# Redesigning a minibinder helix against an NlpC/P60 domain protein

The target is an NlpC/P60 domain-containing protein from Nocardiopsaceae, and the binder is a 63-residue minibinder.

Target sequence: MTRAAVTLSVFLAISTTGLISATRAVADEHGGVSEWASYTAERAVTYATAQVGTPYKFGGSGPSGFDCSGLVQWAYKKAGKAISRTTYTQYREGSAVPRSRLRRGDLLFFYSGPSHVGMYVGNGHMIHAPRSGRLVQIVDMARYYDRKLVGARRVA

Starting binder sequence: DEEDEEEEEELEYMLNELMLMVLVYLQSNGVDEDETKAVVRDMMNQKRKIMRQFRRRMRRRRR

Backbone model:
């Protein structure tokens, strides 16, 4: 949220509908004209990162255990953004993002289906709940995960 | 071998996602919680069997 957007919001507080719509549209459309549009994404990254070490649990949507899509859904929910429950449906939400333009909080999709999802946390790393017997973890995407990446989505 | 591990991991992810879609379907259609748990338990048992059979096939290919 820029100073201009805040100033406009105050100025147009008398006109309730246009201002609210314009503010939401700017924030949604940009996903970060400035770092403001990605505030929700940064919060989601913070919530997900706090879960490093939490067990994987099939069907888990938190906080005591997560599957891959449950982790990212839970993190975004805590940040104020609802996304769907399965990897398959999450892949069809938000805006497509090329690998060269990843930002923190972008969802990363892998394998056929896709059948696995993680969240980009910057510097070529992602957080994910991998599979049974493992823990929520941050991993380097280099080589293996980059080869298996089928797309990315920006939902906030 | 690294390729065998990758193939096994991909299979497991695919099975997990299929099972999750079934779980979500049952929940969306109001299937009672105890019945849903029973179906999930059966699917988990099937997954273990499939993964075990897959590992056996990978070992035979290497022989």
């Amino acid at each position: 949220m820029t100073r201009a957007a805040v100033t406009l919001s105050v100025f147009l507080a008398i006109s309730t509908t246009g201002l609210i719509s314009a503010t939401r549209a700017v924030a949604d459309e940009h996903g970060g004209v400035s770092e403001w549009a990605s505030y929700t994404a940064e919060r989601a990254v913070t919530y997900a990162t706090a879960q490093v070490g939490t067990p994987y649990k099939f069907g888990g949507s938190g906080p005591s255990g997560f599957d891959c899509s449950g982790l990212v859904q839970w993190a975004y929910k805590k940040a104020g953004k609802a996304i769907s429950r399965t990897t398959y449906t999450q892949y069809r939400e938000g805006s497509a993002v090329p690998r060269s333009r990843l930002r923190r909080g972008d969802l990363l999709f892998f394998y056929s289906g896709p059948s696995h999802v993680g969240m980009y946390v910057g510097n070529g790393h992602m957080i994910h709940a991998p599979r049974s017997g493992r823990l929520v973890q941050i991993v380097d995407m280099a080589r293996y995960y980059d080869r298996k990446l089928v797309g990315a989505r920006r939902v906030a | 071998d690294e390729e065998d591990e990758e193939e096994e991991e991909e299979l497991e992810y695919m099975l997990n996602e299929l099972m999750l879609m079934v779980l979500v379907y049952l929940q969306s259609n109001g299937v009672d919680e105890d019945e849903t748990k029973a179906v999930v338990r059966d699917m988990m048992n099937q997954k273990r069997k499939i993964m075990r059979q897959f590992r056996r096939r990978m070992r035979r290919r290497r022989r």

Every structure here is a computed model, and every effect on binding is a computational call, based on how confidently a structure prediction model viewed the interface; nothing was measured.

## Helix 1 between F58 and the Y144 side

The first mutant combines N16W + E17N + V24Y, all on helix 1 of the binder. Together, these mutations are predicted to strongly disfavor binding to the target. In the starting design, binder E17 hydrogen-bonds to target T87 and to the backbone of T87 and Y88, while V24 packs against R85 and T86 and N16 lies near Y56 and F58. The mutant has no reliable modelled placement, so its new contacts can't be read. Swapping E17 for a shorter, uncharged side chain may contribute, but the three mutations can't be separated.

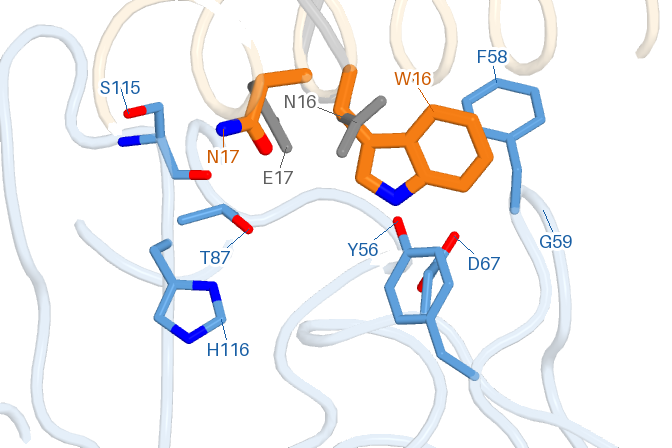
Close-up of N16W and E17N near target residues Y56, F58, T87 and S115, with the old side chains gray, the new ones orange and the target blue, the mutant laid onto the earlier design's pose. In every panel, a dashed line is a polar contact in that particular model; only those that persist from model to model count as bonds in the text.

The next mutant carries E6K alone, near the start of helix 1. E6K is predicted to weaken affinity for the target. E6 packs against target Y144 and forms salt bridges with R147 and K148; K6 keeps only the packing. The likely reason is charge: a lysine facing two basic residues replaces attraction with repulsion. Nearby, binder E10 gains a hydrogen bond to Y144 as E9 loses one.

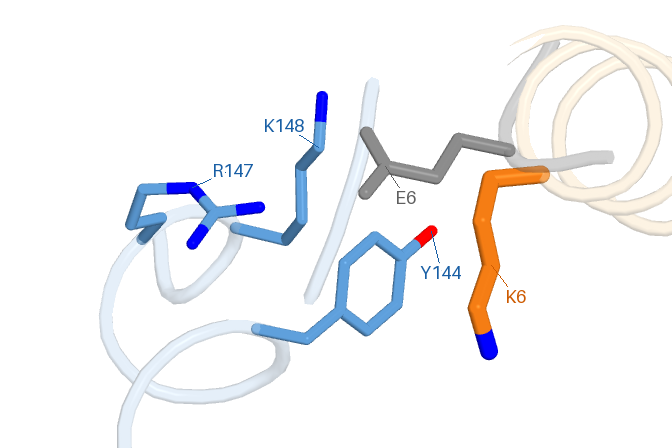
Close-up of E6K beside target residues Y144, R147 and K148.

Next comes E17V + L20F + V40I, with the last mutation on helix 2. Interaction with the target is predicted to be strongly disfavoured. L20 normally packs on target F58, R85 and T86, and V40 adds packing on F58. The model no longer places this binder with any certainty. Valine can't replace the side-chain hydrogen bonds of E17, which plausibly hurts, though L20F and V40I may matter too.

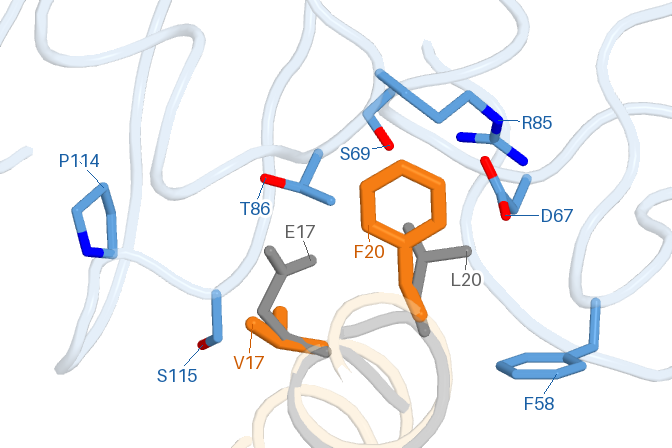
Close-up of E17V and L20F near target residues F58, R85, T86 and S115, the mutant laid onto the earlier design's pose.

The mutant E6D + L20M + V40R leaves E17 alone. For binding to the target, this combination is predicted to be detrimental, though less severely than the previous one. D6 still packs on Y144 but loses the salt bridges to R147 and K148, perhaps because aspartate is shorter than glutamate. M20 keeps F58 and R85, touches G59 and gives up T86, while R40 adds a hydrogen bond to the backbone of F58. The extra contacts near F58 evidently don't make up for the whole change, and no single mutation can be blamed.

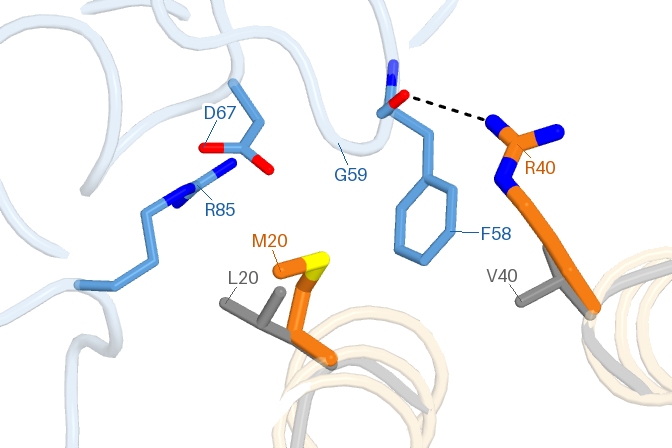
Close-up of L20M and V40R around target residues F58, G59 and R85, the old binder laid onto the new pose.

## The middle of helix 1

Here E17K is tested by itself. It appears to impair binding to the target severely, according to the prediction. The best design so far still has E17 bonded to T87 and the Y88 backbone and packed against S115, and with lysine there the model loses a dependable pose. Because this is a single mutation, the predicted loss belongs to it. Reversing the charge is the simplest explanation.

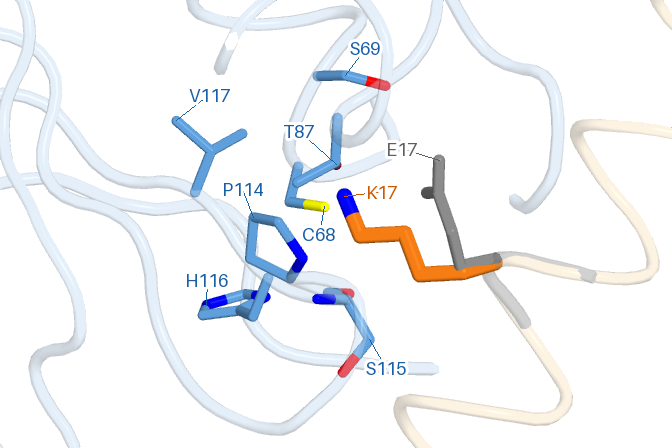
Close-up of E17K near target residues T87, P114, S115 and H116.

The next mutant changes three other helix 1 positions, E10F + Y13F + M19Y. Within the binding region, these mutations are predicted to strongly disfavor binding to the target. E10 packs on Y111 and K148 and forms a salt bridge with K148; Y13 lies against Y111, S115, H116 and P130; M19 packs on F58. No trustworthy arrangement emerges for the mutant. Phenylalanine at position 10 cannot form a salt bridge with K148, a probable cost, but its share is unknown.

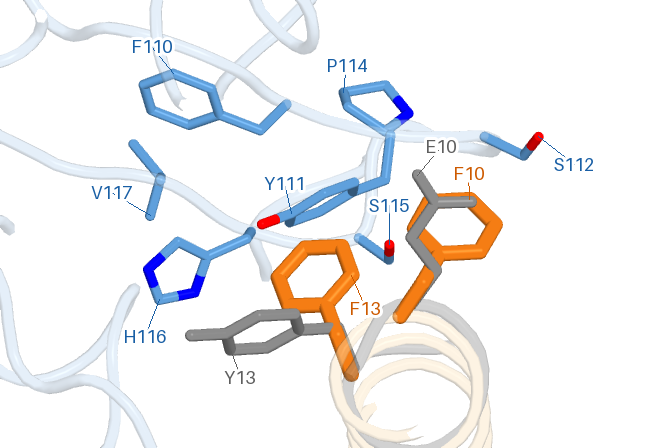
Close-up of E10F and Y13F near target residues Y111, S115 and H116, the mutant laid onto the earlier design's pose.

Then comes E17Y + L20E + V24N. This mutant is predicted to weaken affinity for the target by a wide margin. It removes the E17 hydrogen bonds and also puts polar side chains where L20 and V24 pack against R85 and T86. The binding pose becomes uncertain. Putting a charge at position 20, beside the aromatic F58, probably suits this surface poorly, but the trial doesn't isolate it.

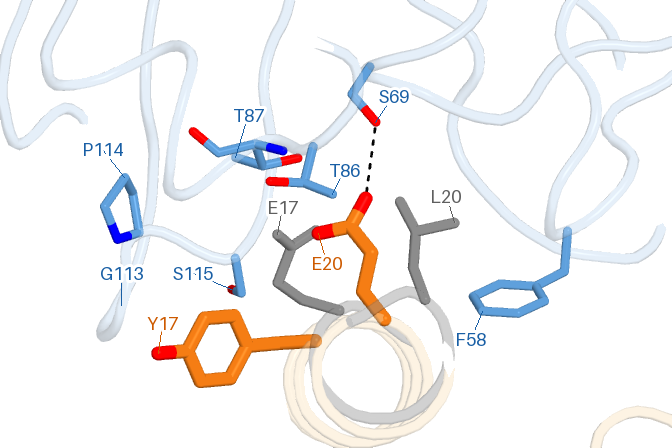
Close-up of E17Y and L20E near target residues F58, T86, T87 and S115.

## The face toward Y111 and S115

The next mutant is the single mutation Y13A, in the middle of helix 1. Under this variant, interaction with the target is predicted to be favoured, so Y13A is carried forward. A13 still packs on Y111 and S115 but gives up H116 and P130. Around it, E9 swaps its R131 salt bridge and Y144 hydrogen bond for hydrogen bonds to Y111 and Y145, N16 gains one to Y56, and E6 loses its salt bridge with K148. A smaller side chain may let the neighbouring residues settle differently, though the contacts alone don't prove it.

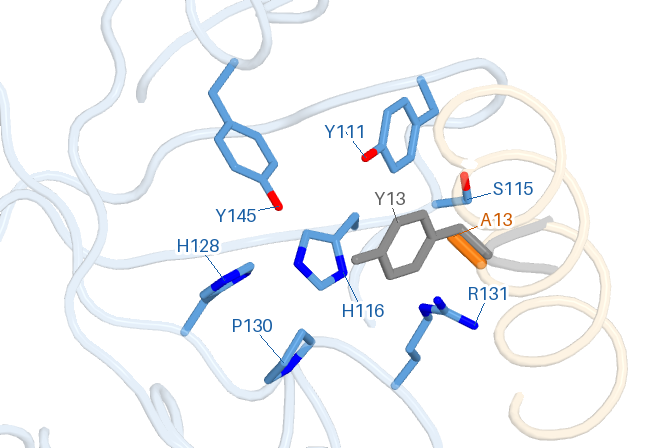
Close-up of Y13A near target residues Y111, S115, H116 and P130.

M14A is made next, on the design that now carries A13. For binding to the target, it is predicted to be neutral, and M14 stays. The methionine packs on S115, while the alanine hardly reaches it; V24 picks up packing on R85. The contact with S115 seems to contribute little, which fits a loss of side-chain size with no clear penalty.

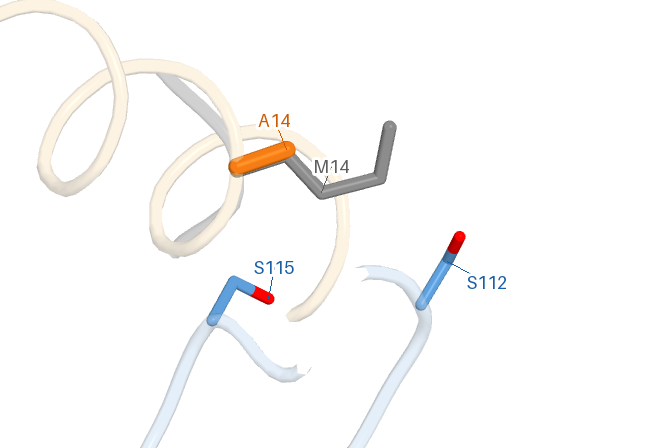
Close-up of M14A near target residues S112 and S115.

## L20 and its surroundings

E12D + E17L + L20I is the next mutant. It appears to impair binding to the target greatly, by the model's estimate. E12 packs on R131 and forms a salt bridge with it, E17 holds T87 and Y88, and L20 covers F58, R85 and T86. With all three changed, the interface can't be placed confidently. Leucine at 17 can't form the hydrogen bonds glutamate makes there, a likely part of the problem, while the effects of E12D and L20I remain unresolved.

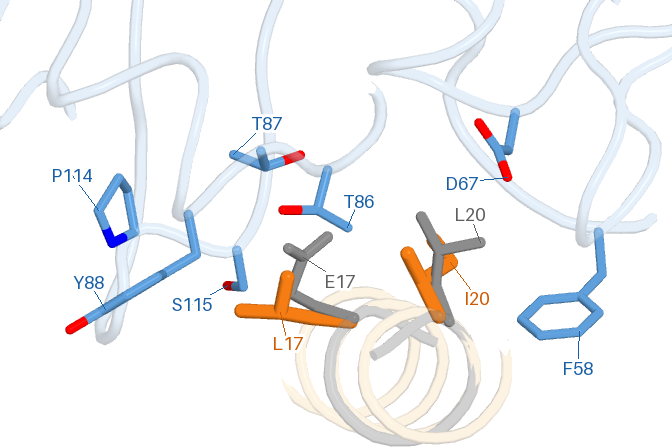
Close-up of E17L and L20I near target residues F58, T86, T87 and Y88, the mutant laid onto the earlier design's pose.

L20Y follows as a single mutation. Within the binding region, it is predicted to strongly disfavor binding to the target. Leucine's packing on F58, R85 and T86 gives way to a pose too uncertain to interpret. Tyrosine is larger and more polar than leucine, so it may simply not fit, and here the predicted loss can be assigned to position 20 alone.

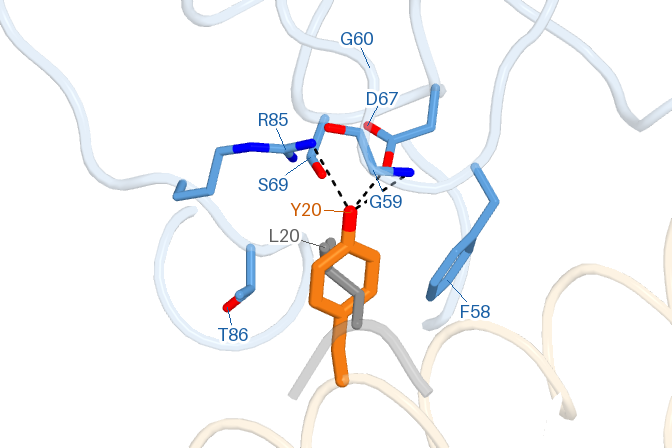
Close-up of L20Y near target residues F58, G59, R85 and T86.

## The R131 and Y144 side

The next mutant combines E9M + N16D on helix 1 with R41Q on helix 2. Together, these mutations are predicted to improve affinity for the target, and all three are carried forward. M9 gives up the hydrogen bonds of E9 to Y111 and Y145 and packs on R131 and Y144 instead, while E10 gains a hydrogen bond to Y144. D16 keeps the contacts N16 had with Y56 and F58, and position 41 has no steady target contact either way. Methionine's nonpolar surface against Y144 is a plausible source of the gain, but the trial doesn't separate the three.

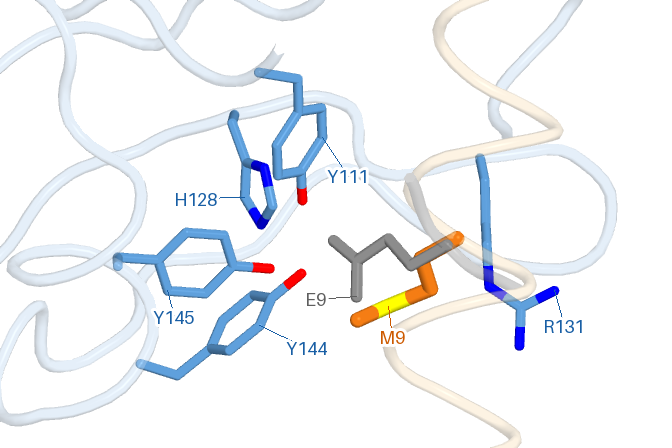
Close-up of E9M near target residues Y111, R131, Y144 and Y145.

The following mutant is M9P + E17Y + L20I. Interaction with the target is predicted to be heavily disfavoured. The new M9 contacts, the E17 hydrogen bonds and the L20 packing are all altered at once, and the model offers no firm pose. Proline generally disrupts helices, a likely problem inside helix 1, but E17Y and L20I share the blame.

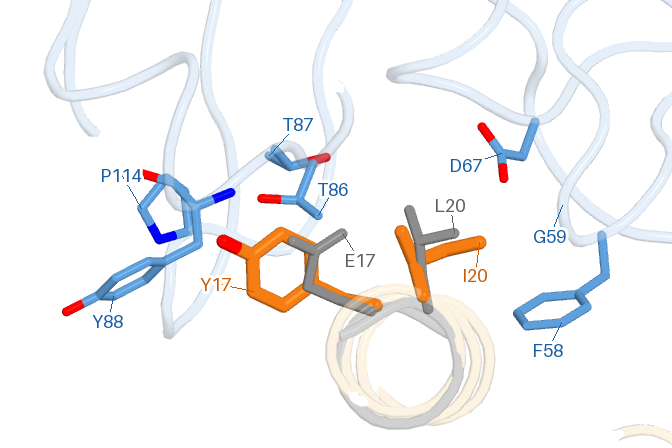
Close-up of E17Y and L20I near target residues F58, T86, T87 and Y88, the mutant laid onto the earlier design's pose.

E5Q + E6M + E17T is tried next. For binding to the target, the combination is predicted to be highly detrimental. This time the contacts can be read. Q5 loses the salt bridges E5 made with R131 and R134, as expected for an uncharged side chain. M6 keeps its packing on Y144 and adds a backbone hydrogen bond to it. T17 is left with S115 alone, losing T87 and Y88.

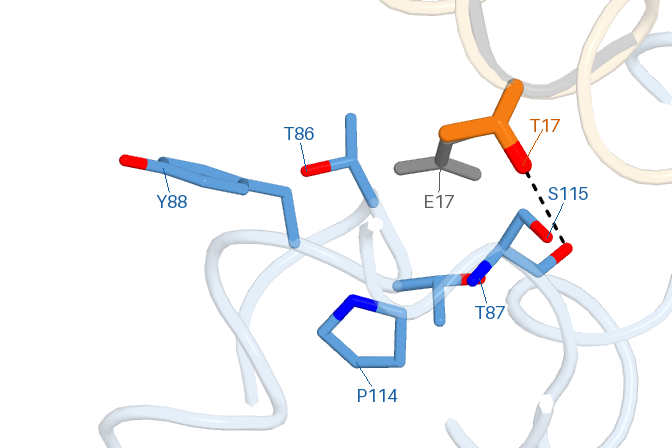
Close-up of E17T near target residues T87, Y88 and S115.

The next mutant is M9F + E17D + M19Y. It appears to impair binding to the target badly, again as a prediction. F9 holds R131 but loses Y144, Y19 still packs on F58, and M21 drops its packing on Y88. D17 keeps only S115. Aspartate has the same charge as glutamate but is shorter, which suggests that charge alone isn't enough at position 17.

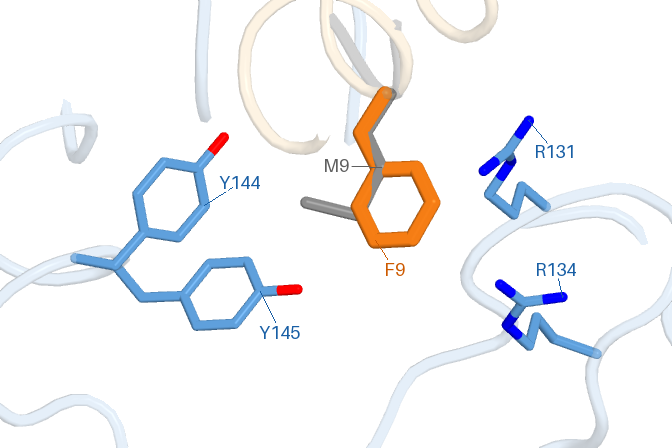
Close-up of M9F near target residues R131, R134, Y144 and Y145.

Another mutant pairs M9Y + E17L with V40S on helix 2. Within the binding region, these mutations are predicted to strongly disfavor binding to the target. V40 scarcely meets F58 in the best design so far, so the more substantial contacts at stake are those of M9 and E17. The pose is again unreliable. Leucine's inability to replace the E17 hydrogen bonds is the likeliest factor, though not an isolated one.

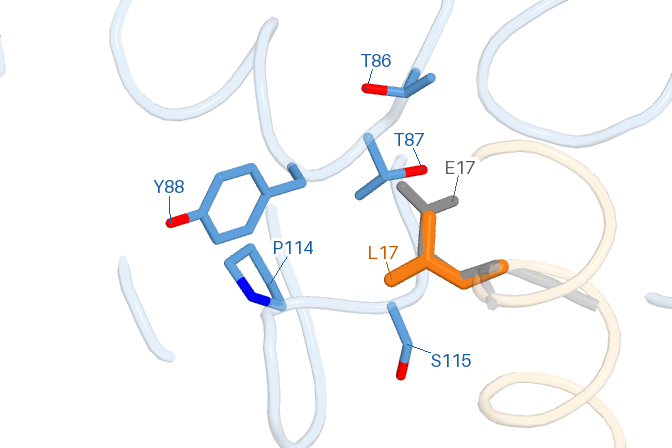
Close-up of E17L near target residues T87, Y88, P114 and S115, the mutant laid onto the earlier design's pose.

The overall best design is therefore the one carrying E9M + Y13A + N16D + R41Q, predicted to bind better than the starting design, with a confidently modelled interface.

Final binder sequence: DEEDEEEEMELEAMLDELMLMVLVYLQSNGVDEDETKAVVQDMMNQKRKIMRQFRRRMRRRRR

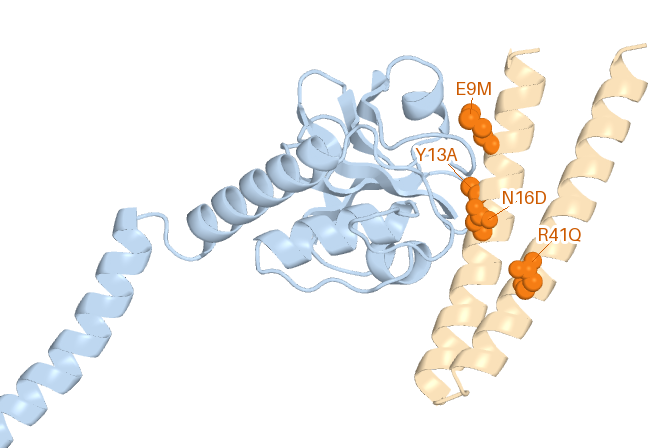
The whole final complex, with the target pale blue, the binder pale orange and the side chains that differ from the start shown as orange spheres.

## What this target wants from a binder

The predictions favor a glutamate at position 17, where it hydrogen-bonds to T87 and the Y88 backbone. Every mutant that changed it fared far worse, but only lysine was tested alone. Threonine and aspartate kept S115 and lost T87 and Y88, which points to a need for both length and hydrogen-bonding ability.

Position 20 favors leucine against F58, R85 and T86. Tyrosine alone is predicted to be very costly; phenylalanine, isoleucine, methionine and glutamate failed only in company, so their own effects are open. M19 and M44 add nonpolar packing on F58, and D16 contacts both Y56 and F58.

The basic residues R131, R134 and K148 favor acidic partners, which the final design supplies through E5, E8, E10 and E12. At position 6, glutamate is preferred to lysine. Position 9 accepts methionine beside R131 and Y144, though its benefit remains tied to N16D and R41Q. Position 13 favors a small alanine over tyrosine, and position 14 tolerates either methionine or alanine.

The clearest things to avoid, on these predictions, are lysine at positions 6 and 17 and tyrosine at position 20.